Client: What surface does this minibinder cover on its target, a bacterial FMN reductase?

The target sequence is: MSIVGISGSLSNPSRTTALVDLIVGRVADGAYAKREVVTVGDIAPSLGLALNPKQLPAEIGAAYGKLVSADVIVVGTPVYKGSYTGLLKHFFDLLDPKALHGKIAVLAATGGSDHHSLVLEHHIRPLLSFFGAHTVPTTVYVKDTDFAKEEGGGYRLNNPDINARIDIIVEQALWLLRRDAVQSKAA

The starting binder is: SRAEEIAEARAFLNAMEEDLRDLREFARGGPDENLPAILTLAREKRDFLRRYIAEMRREAGDAPSPEFRRLMRELERALREAEELIAELEARR

Co-folded model of the target and the binder:
Amino acid sequence: MSIVGISGSLSNPSRTTALVDLIVGRVADGAYAKREVVTVGDIAPSLGLALNPKQLPAEIGAAYGKLVSADVIVVGTPVYKGSYTGLLKHFFDLLDPKALHGKIAVLAATGGSDHHSLVLEHHIRPLLSFFGAHTVPTTVYVKDTDFAKEEGGGYRLNNPDINARIDIIVEQALWLLRRDAVQSKAA
Amino acid sequence: SRAEEIAEARAFLNAMEEDLRDLREFARGGPDENLPAILTLAREKRDFLRRYIAEMRREAGDAPSPEFRRLMRELERALREAEELIAELEARR
Repeated sequence: MSIVGISGSLSNPSRTTALVDLIVGRVADGAYAKREVVTVGDIAPSLGLALNPKQLPAEIGAAYGKLVSADVIVVGTPVYKGSYTGLLKHFFDLLDPKALHGKIAVLAATGGSDHHSLVLEHHIRPLLSFFGAHTVPTTVYVKDTDFAKEEGGGYRLNNPDINARIDIIVEQALWLLRRDAVQSKAA
Repeated sequence: SRAEEIAEARAFLNAMEEDLRDLREFARGGPDENLPAILTLAREKRDFLRRYIAEMRREAGDAPSPEFRRLMRELERALREAEELIAELEARR
């Protein structure tokens, strides 16, 4: 069993990647599962050269293999100009339309303004639903000011209400995962 | 294009209807101490639907197509489903 995050961030360190890593970690701990995070910024050179879904660079194929093997995926993106990043869109544009069928998907975003919170419901959720993923109903949008910068670099979430909302997300993801396991045994 | 806009709105609608079904299941199958959080989420979904419908109406112009009118009826049905879920949760104290 594996929990795989994908972060749409181009930055290092990244608030978005820290958020994805946090959620992946909590879901993986609750499910006793392996965890991994793929950041589009880390694969950007290979992804920028990928034009044909039938001829993918090996690094991109490996990233897709991790998503295809996951039981839960966590998708997080910074919000730029009211939408998710163009490189994250390109990543999904090359993905097999059936690749995420039946997987549980958690959706998260970061940004500078509450006015961008609709990106999750209007853009990201329908995208993942197109791929056949079962999206967790609770999403989280975290403002950049809800993070504290750590002394060694990186970011830590510094908002108890957001942490409580993440706990609800994790509980819903685990509930869906357990429901799917029971349904498979009853078959 | 207009066809792409309708397809995107339908994907949004389908995802929203799945969310509302999931929230109803979570409320039925989960511990009672989670009901206030589920109610808050249901109200957030209702508010997202209301905002989305208002935006779609502003963009419709004076003579919307039959396809657009059908989509609006379906979106309004989803809003009623969200409102019914909220009422159900409020009654369960």

Consultant: It covers two helical stretches, around L118 to S129 and A164 to R179, and a loop from A133 to T138. Nonpolar side chains such as P137, I168 and W175 lie among charged ones such as E121, R125, R165 and R179. The binder meets them with helices 1 and 2. It has 93 residues, so any higher number belongs to the target. All structures and binding verdicts here come from prediction, not measurement.

Client: Each round starts from the working design, the best so far. What does E18R+L23H do?

Consultant: It is expected to give a weaker binder. On helix 1, E18 rests against the target's H134 and L23 against P137. The variant cannot be placed reliably, so its contacts are unknown. A polar histidine may suit the proline ring less well than leucine, but the two replacements are not separated.

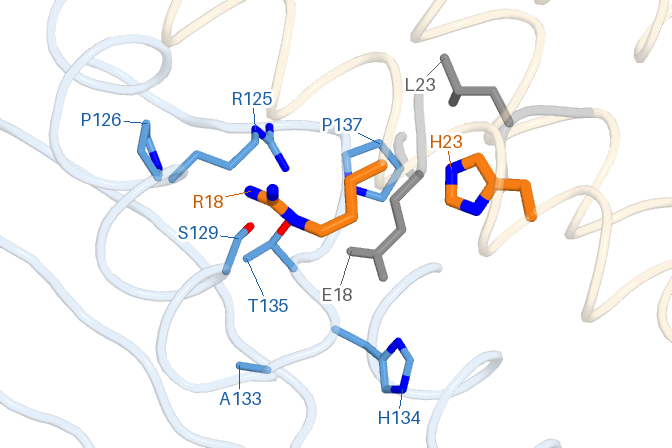
E18R+L23H near the target's R125, H134 and P137, with old side chains gray, new ones orange and target residues blue. Here and below, any dashes link polar atoms that lie close in one sampled model; a bond that most other predictions lack is treated as absent in the text.

Client: How about E18Y+E44Q?

Consultant: That variant is also predicted to bind more weakly. E44, on helix 2, forms a salt bridge with the target's R165, which neutral glutamine cannot reproduce. Tyrosine adds bulk where E18 meets H134. Either could matter, and there is no dependable structure to decide between them.

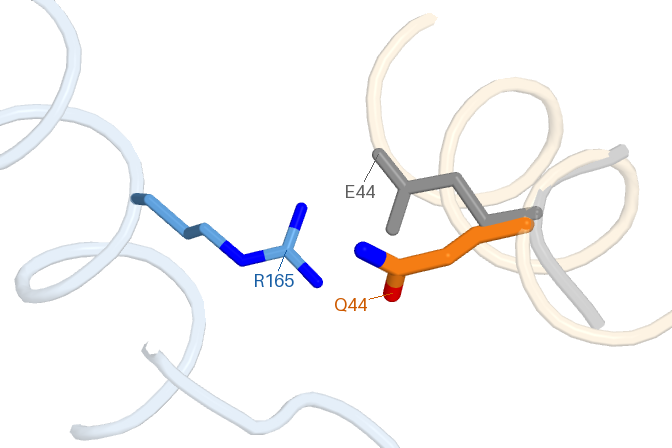
E44Q beside the target's R165, with the variant laid onto the earlier design's pose.

Client: What happens with F12R+D19L?

Consultant: A weaker binder is expected. Both sit on helix 1, where F12 leans on the target's H122, and D19 touches P137 and pairs with R125. Leucine removes a negative charge near E121 but also gives up that salt bridge, while arginine puts a charge in place of an aromatic ring. The new contacts are uncertain, so these are only possible causes.

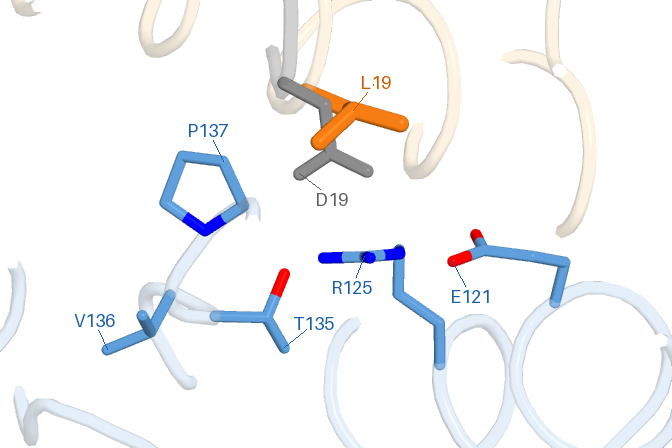
D19L among the target's E121, R125 and P137.

Client: And K45N alone?

Consultant: Expect a weaker binder. K45 reaches from helix 2 to pair with the target's E121 and hydrogen bond to the backbone of P137, despite the like charge of R125 nearby. Asparagine's placement is uncertain, but it is probably too short for that job, and it has no charge to offer E121.

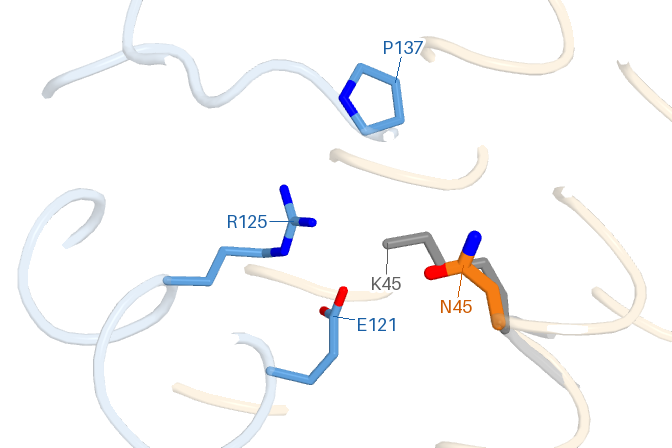
K45N near the target's E121, R125 and P137, overlaid on the earlier pose.

Client: How does F26V+Y52H fare?

Consultant: Predicted binding is weaker, so the start remains the working design. F26 on helix 1 spreads over the target's P137, Q172, W175 and L176, and Y52 on helix 2 meets H122. The variant has no trustworthy arrangement. Valine probably covers less of that patch and is less suited to a helix, though Y52H may share the cost.

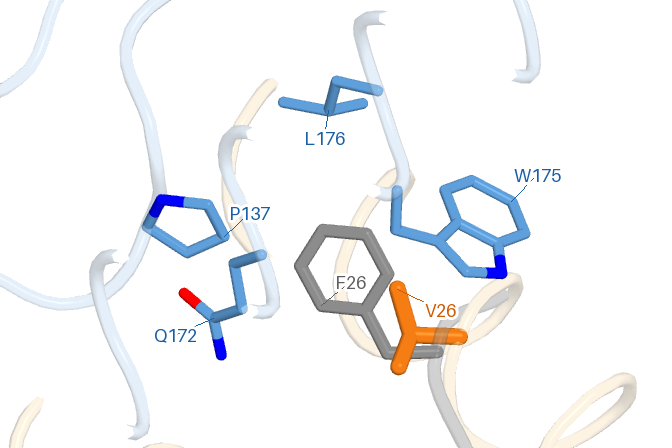
F26V facing the target's P137, Q172, W175 and L176, overlaid on the earlier pose.

Client: What about M16H+E18R?

Consultant: This is expected to be a stronger binder, and it becomes the working design. On helix 1, M16 has no consistent target contact, whereas H16 just grazes E121. R18 keeps the contact with H134 and adds a hydrogen bond to the backbone of A133. Nearby, D22 gains contact with W175 and a salt bridge to R179 but stops lying against H134, and F26 trades P137 and L176 for E171.

Arginine's long side chain is well suited to reaching a backbone carbonyl. Still, E18R also appears in the weaker pair with L23H, so its company seems to matter, and neither replacement here earns sole credit.

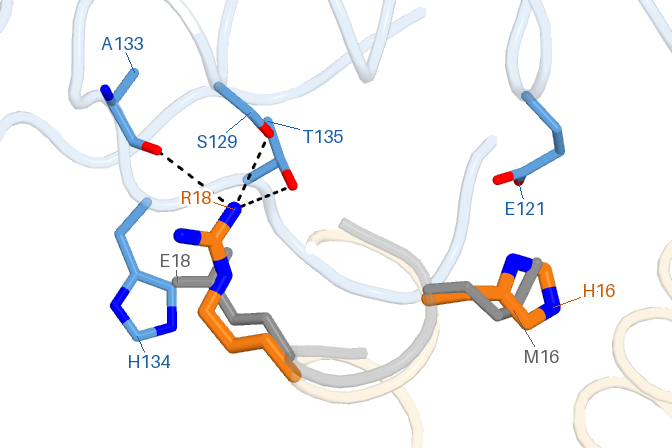
M16H+E18R near the target's E121, A133 and H134.

Client: What does F48P do to that design?

Consultant: It is predicted to make a far weaker binder. F48 on helix 2 lies against the target's L118 and E121. Proline lacks the backbone hydrogen that a helix needs, so distortion of helix 2 is a reasonable inference, although the modelled complex is too uncertain to show it.

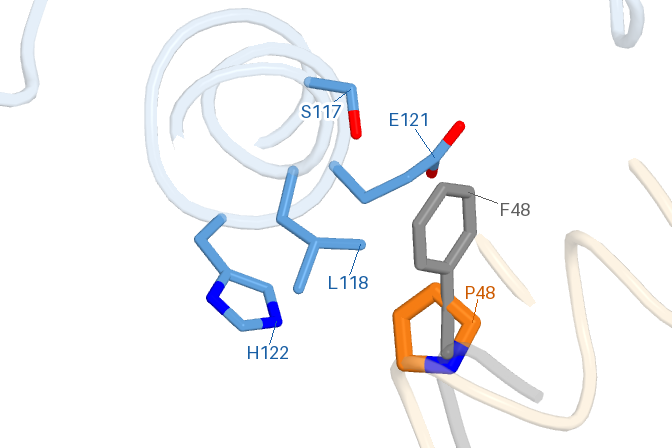
F48P beside the target's L118, E121 and H122.

Client: And F26H+R51I?

Consultant: Much weaker binding is expected. F26 now rests on the target's E171, Q172 and W175, while R51 on helix 2 only brushes L118. Histidine keeps a ring but is smaller and more polar, which may suit W175 poorly. The variant's contacts are unresolved, and isoleucine could contribute too.

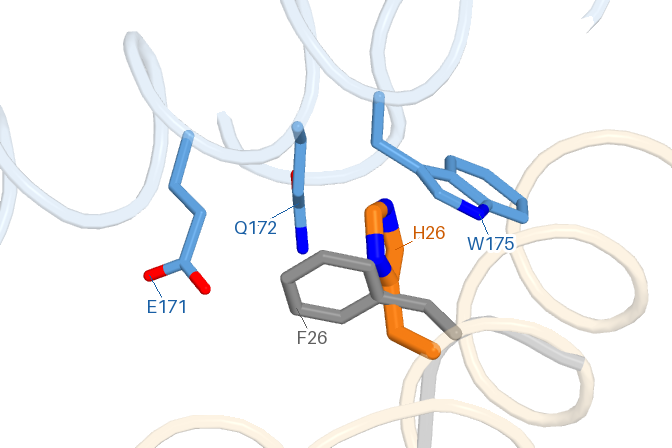
F26H near the target's E171, Q172 and W175, overlaid on the earlier pose.

Client: Where does L23F+R51L come out?

Consultant: It comes out as a far weaker binder in the prediction. L23 meets P137 in the target's loop, and the variant cannot be positioned with confidence. Both histidine and phenylalanine at position 23 appear in weaker designs, which suggests that a ring fits badly there, but each comes with another replacement.

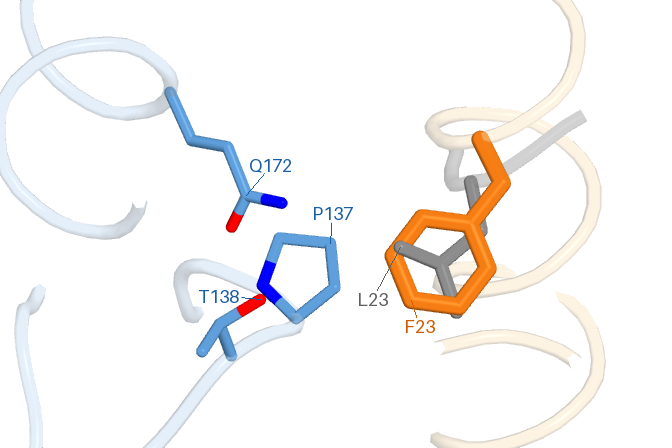
L23F next to the target's P137, T138 and Q172.

Client: What follows from D19K+E25K?

Consultant: The expected result is a much weaker binder. These helix 1 acids each pair with a target arginine, D19 with R125 and E25 with R179, and E25 also touches W175. The lysines' positions are unknown, but they would plausibly turn both attractions into repulsions.

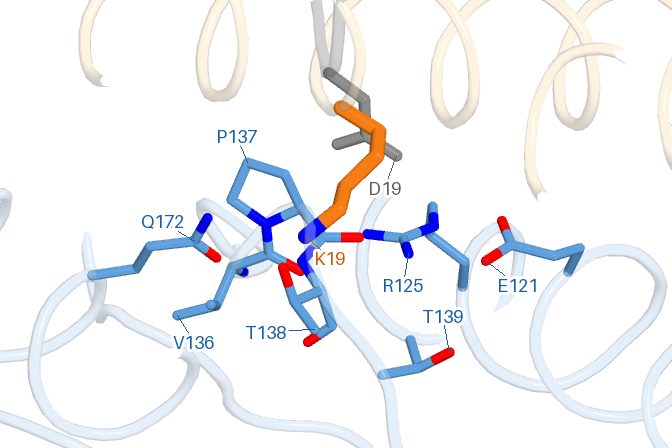
D19K near the target's E121, R125 and P137, overlaid on the earlier pose.

Client: And D22L by itself?

Consultant: That single replacement is predicted to weaken binding greatly. D22 on helix 1 hydrogen bonds to the target's H134, pairs with R179, and touches P137 and W175, linking the loop to a helix. No reliable structure shows where leucine goes, but its side chain can make neither polar interaction, which likely explains the loss.

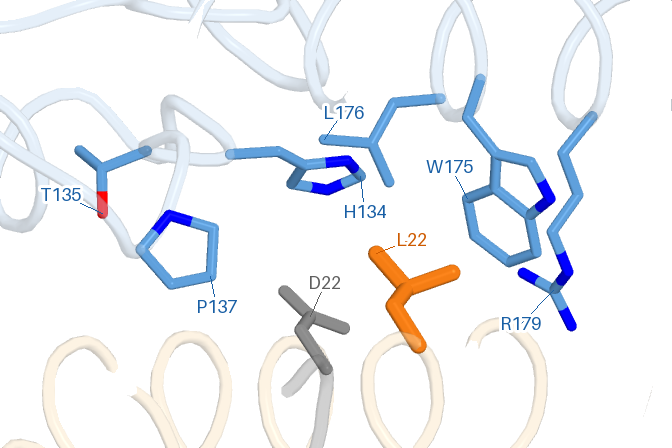
D22L among the target's H134, P137, W175 and R179.

Client: How about A37L?

Consultant: A stronger binder is expected, and A37L joins the working design. Alanine and leucine at this helix 2 position both contact the target's I168. N34 now touches I168 too, while L41 loses a contact with P137. The larger nonpolar side chain probably covers the isoleucine more fully.

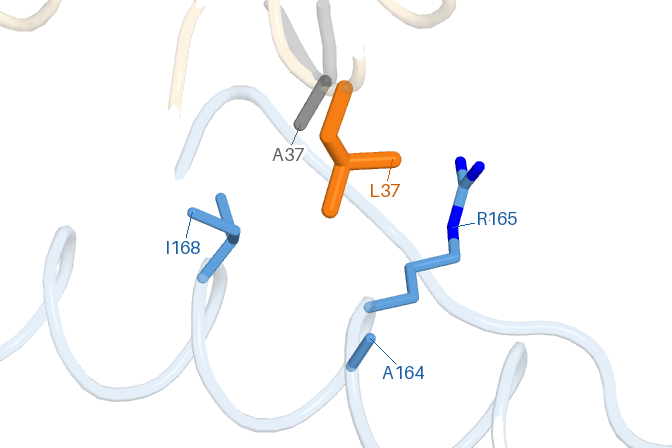
A37L beside the target's A164, R165 and I168.

Client: What does F26M+E44K give?

Consultant: It gives a far weaker predicted binder. In the working design, F26 touches the target's I168, E171, Q172 and W175, and E44 pairs with R165. Methionine lacks the flat ring, and lysine would face a like charge. Both are plausible costs, with no firm placement to tell them apart.

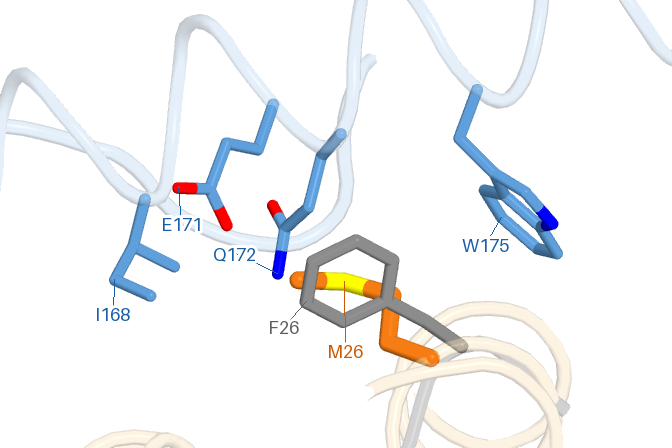
F26M near the target's I168, E171, Q172 and W175, overlaid on the earlier pose.

Client: And E25H+F48Y?

Consultant: This too is expected to bind much more weakly. Histidine, being mostly neutral, would likely forfeit E25's salt bridge to the target's R179. F48 now lies against L118, E121 and H122, where an added hydroxyl might be crowded. The new contacts cannot be read with confidence.

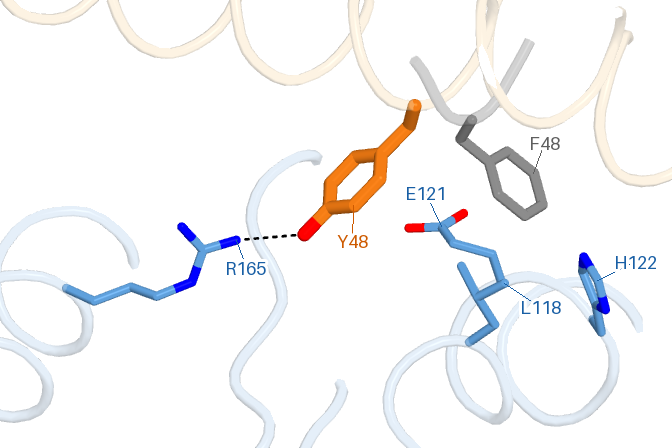
F48Y among the target's L118, E121, H122 and R165.

Client: How does F48A+R51T fare?

Consultant: It is expected to be a stronger binder, and both replacements are kept. A48 still touches the target's E121, gives up L118, and makes a backbone hydrogen bond to H122. T51 settles against L118 and H122, where R51 only grazes L118. On helix 1, F12 gains contacts with E121, H122 and P126, while N34 on helix 2 loses its hydrogen bond to E171.

Smaller side chains may let this part of the binder sit closer, and alanine, unlike proline, supports a helix. The effects of the two replacements are not separated.

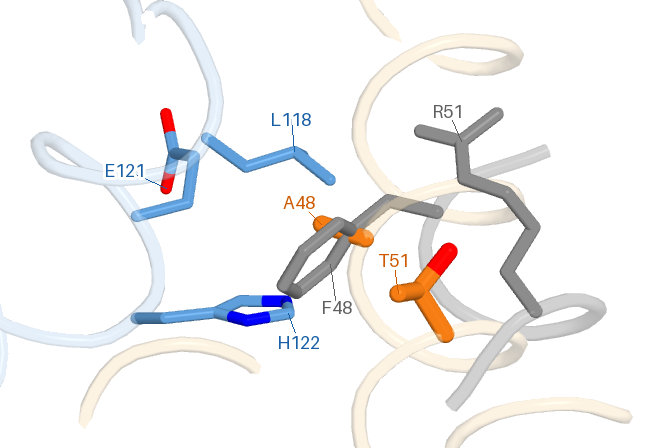
F48A+R51T against the target's L118, E121 and H122.

Client: Which design is best overall?

Consultant: The one carrying M16H+E18R+A37L+F48A+R51T. It is expected to be a far stronger binder than the start, and its interface is predicted with confidence.

Its sequence is: SRAEEIAEARAFLNAHERDLRDLREFARGGPDENLPLILTLAREKRDALRTYIAEMRREAGDAPSPEFRRLMRELERALREAEELIAELEARR

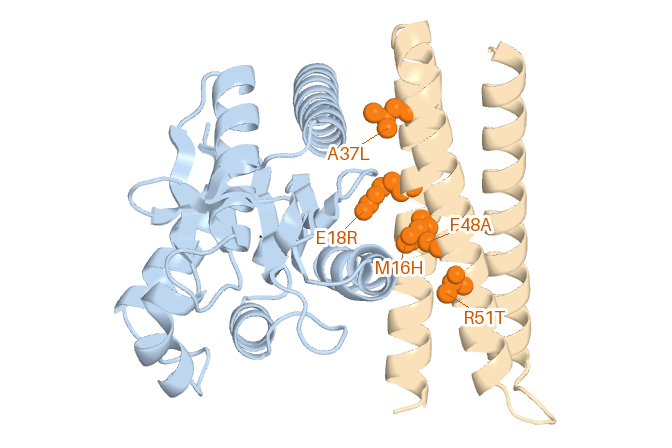
The whole final complex, with the target pale blue, the binder pale orange and side chains that differ from the start as orange spheres.

Client: So what does this target want from a binder?

Consultant: The predictions favor matched charges around a nonpolar center. Single replacements give the clearest support for an acid at binder position 22, facing the target's H134 and R179, a lysine at 45, reaching E121 and the P137 backbone, and a leucine at 37 over I168.

Paired replacements suggest, less firmly, keeping the acids D19, E25 and E44 opposite R125, R179 and R165, with L23 on P137 and F26 on W175. They also favor H16 together with R18, near E121 and the loop, and the small A48 together with T51, near L118 and H122.

The predictions argue against removing or reversing those charges, exchanging the phenyl ring at 26, placing a ring at 23, or putting proline at 48 in helix 2.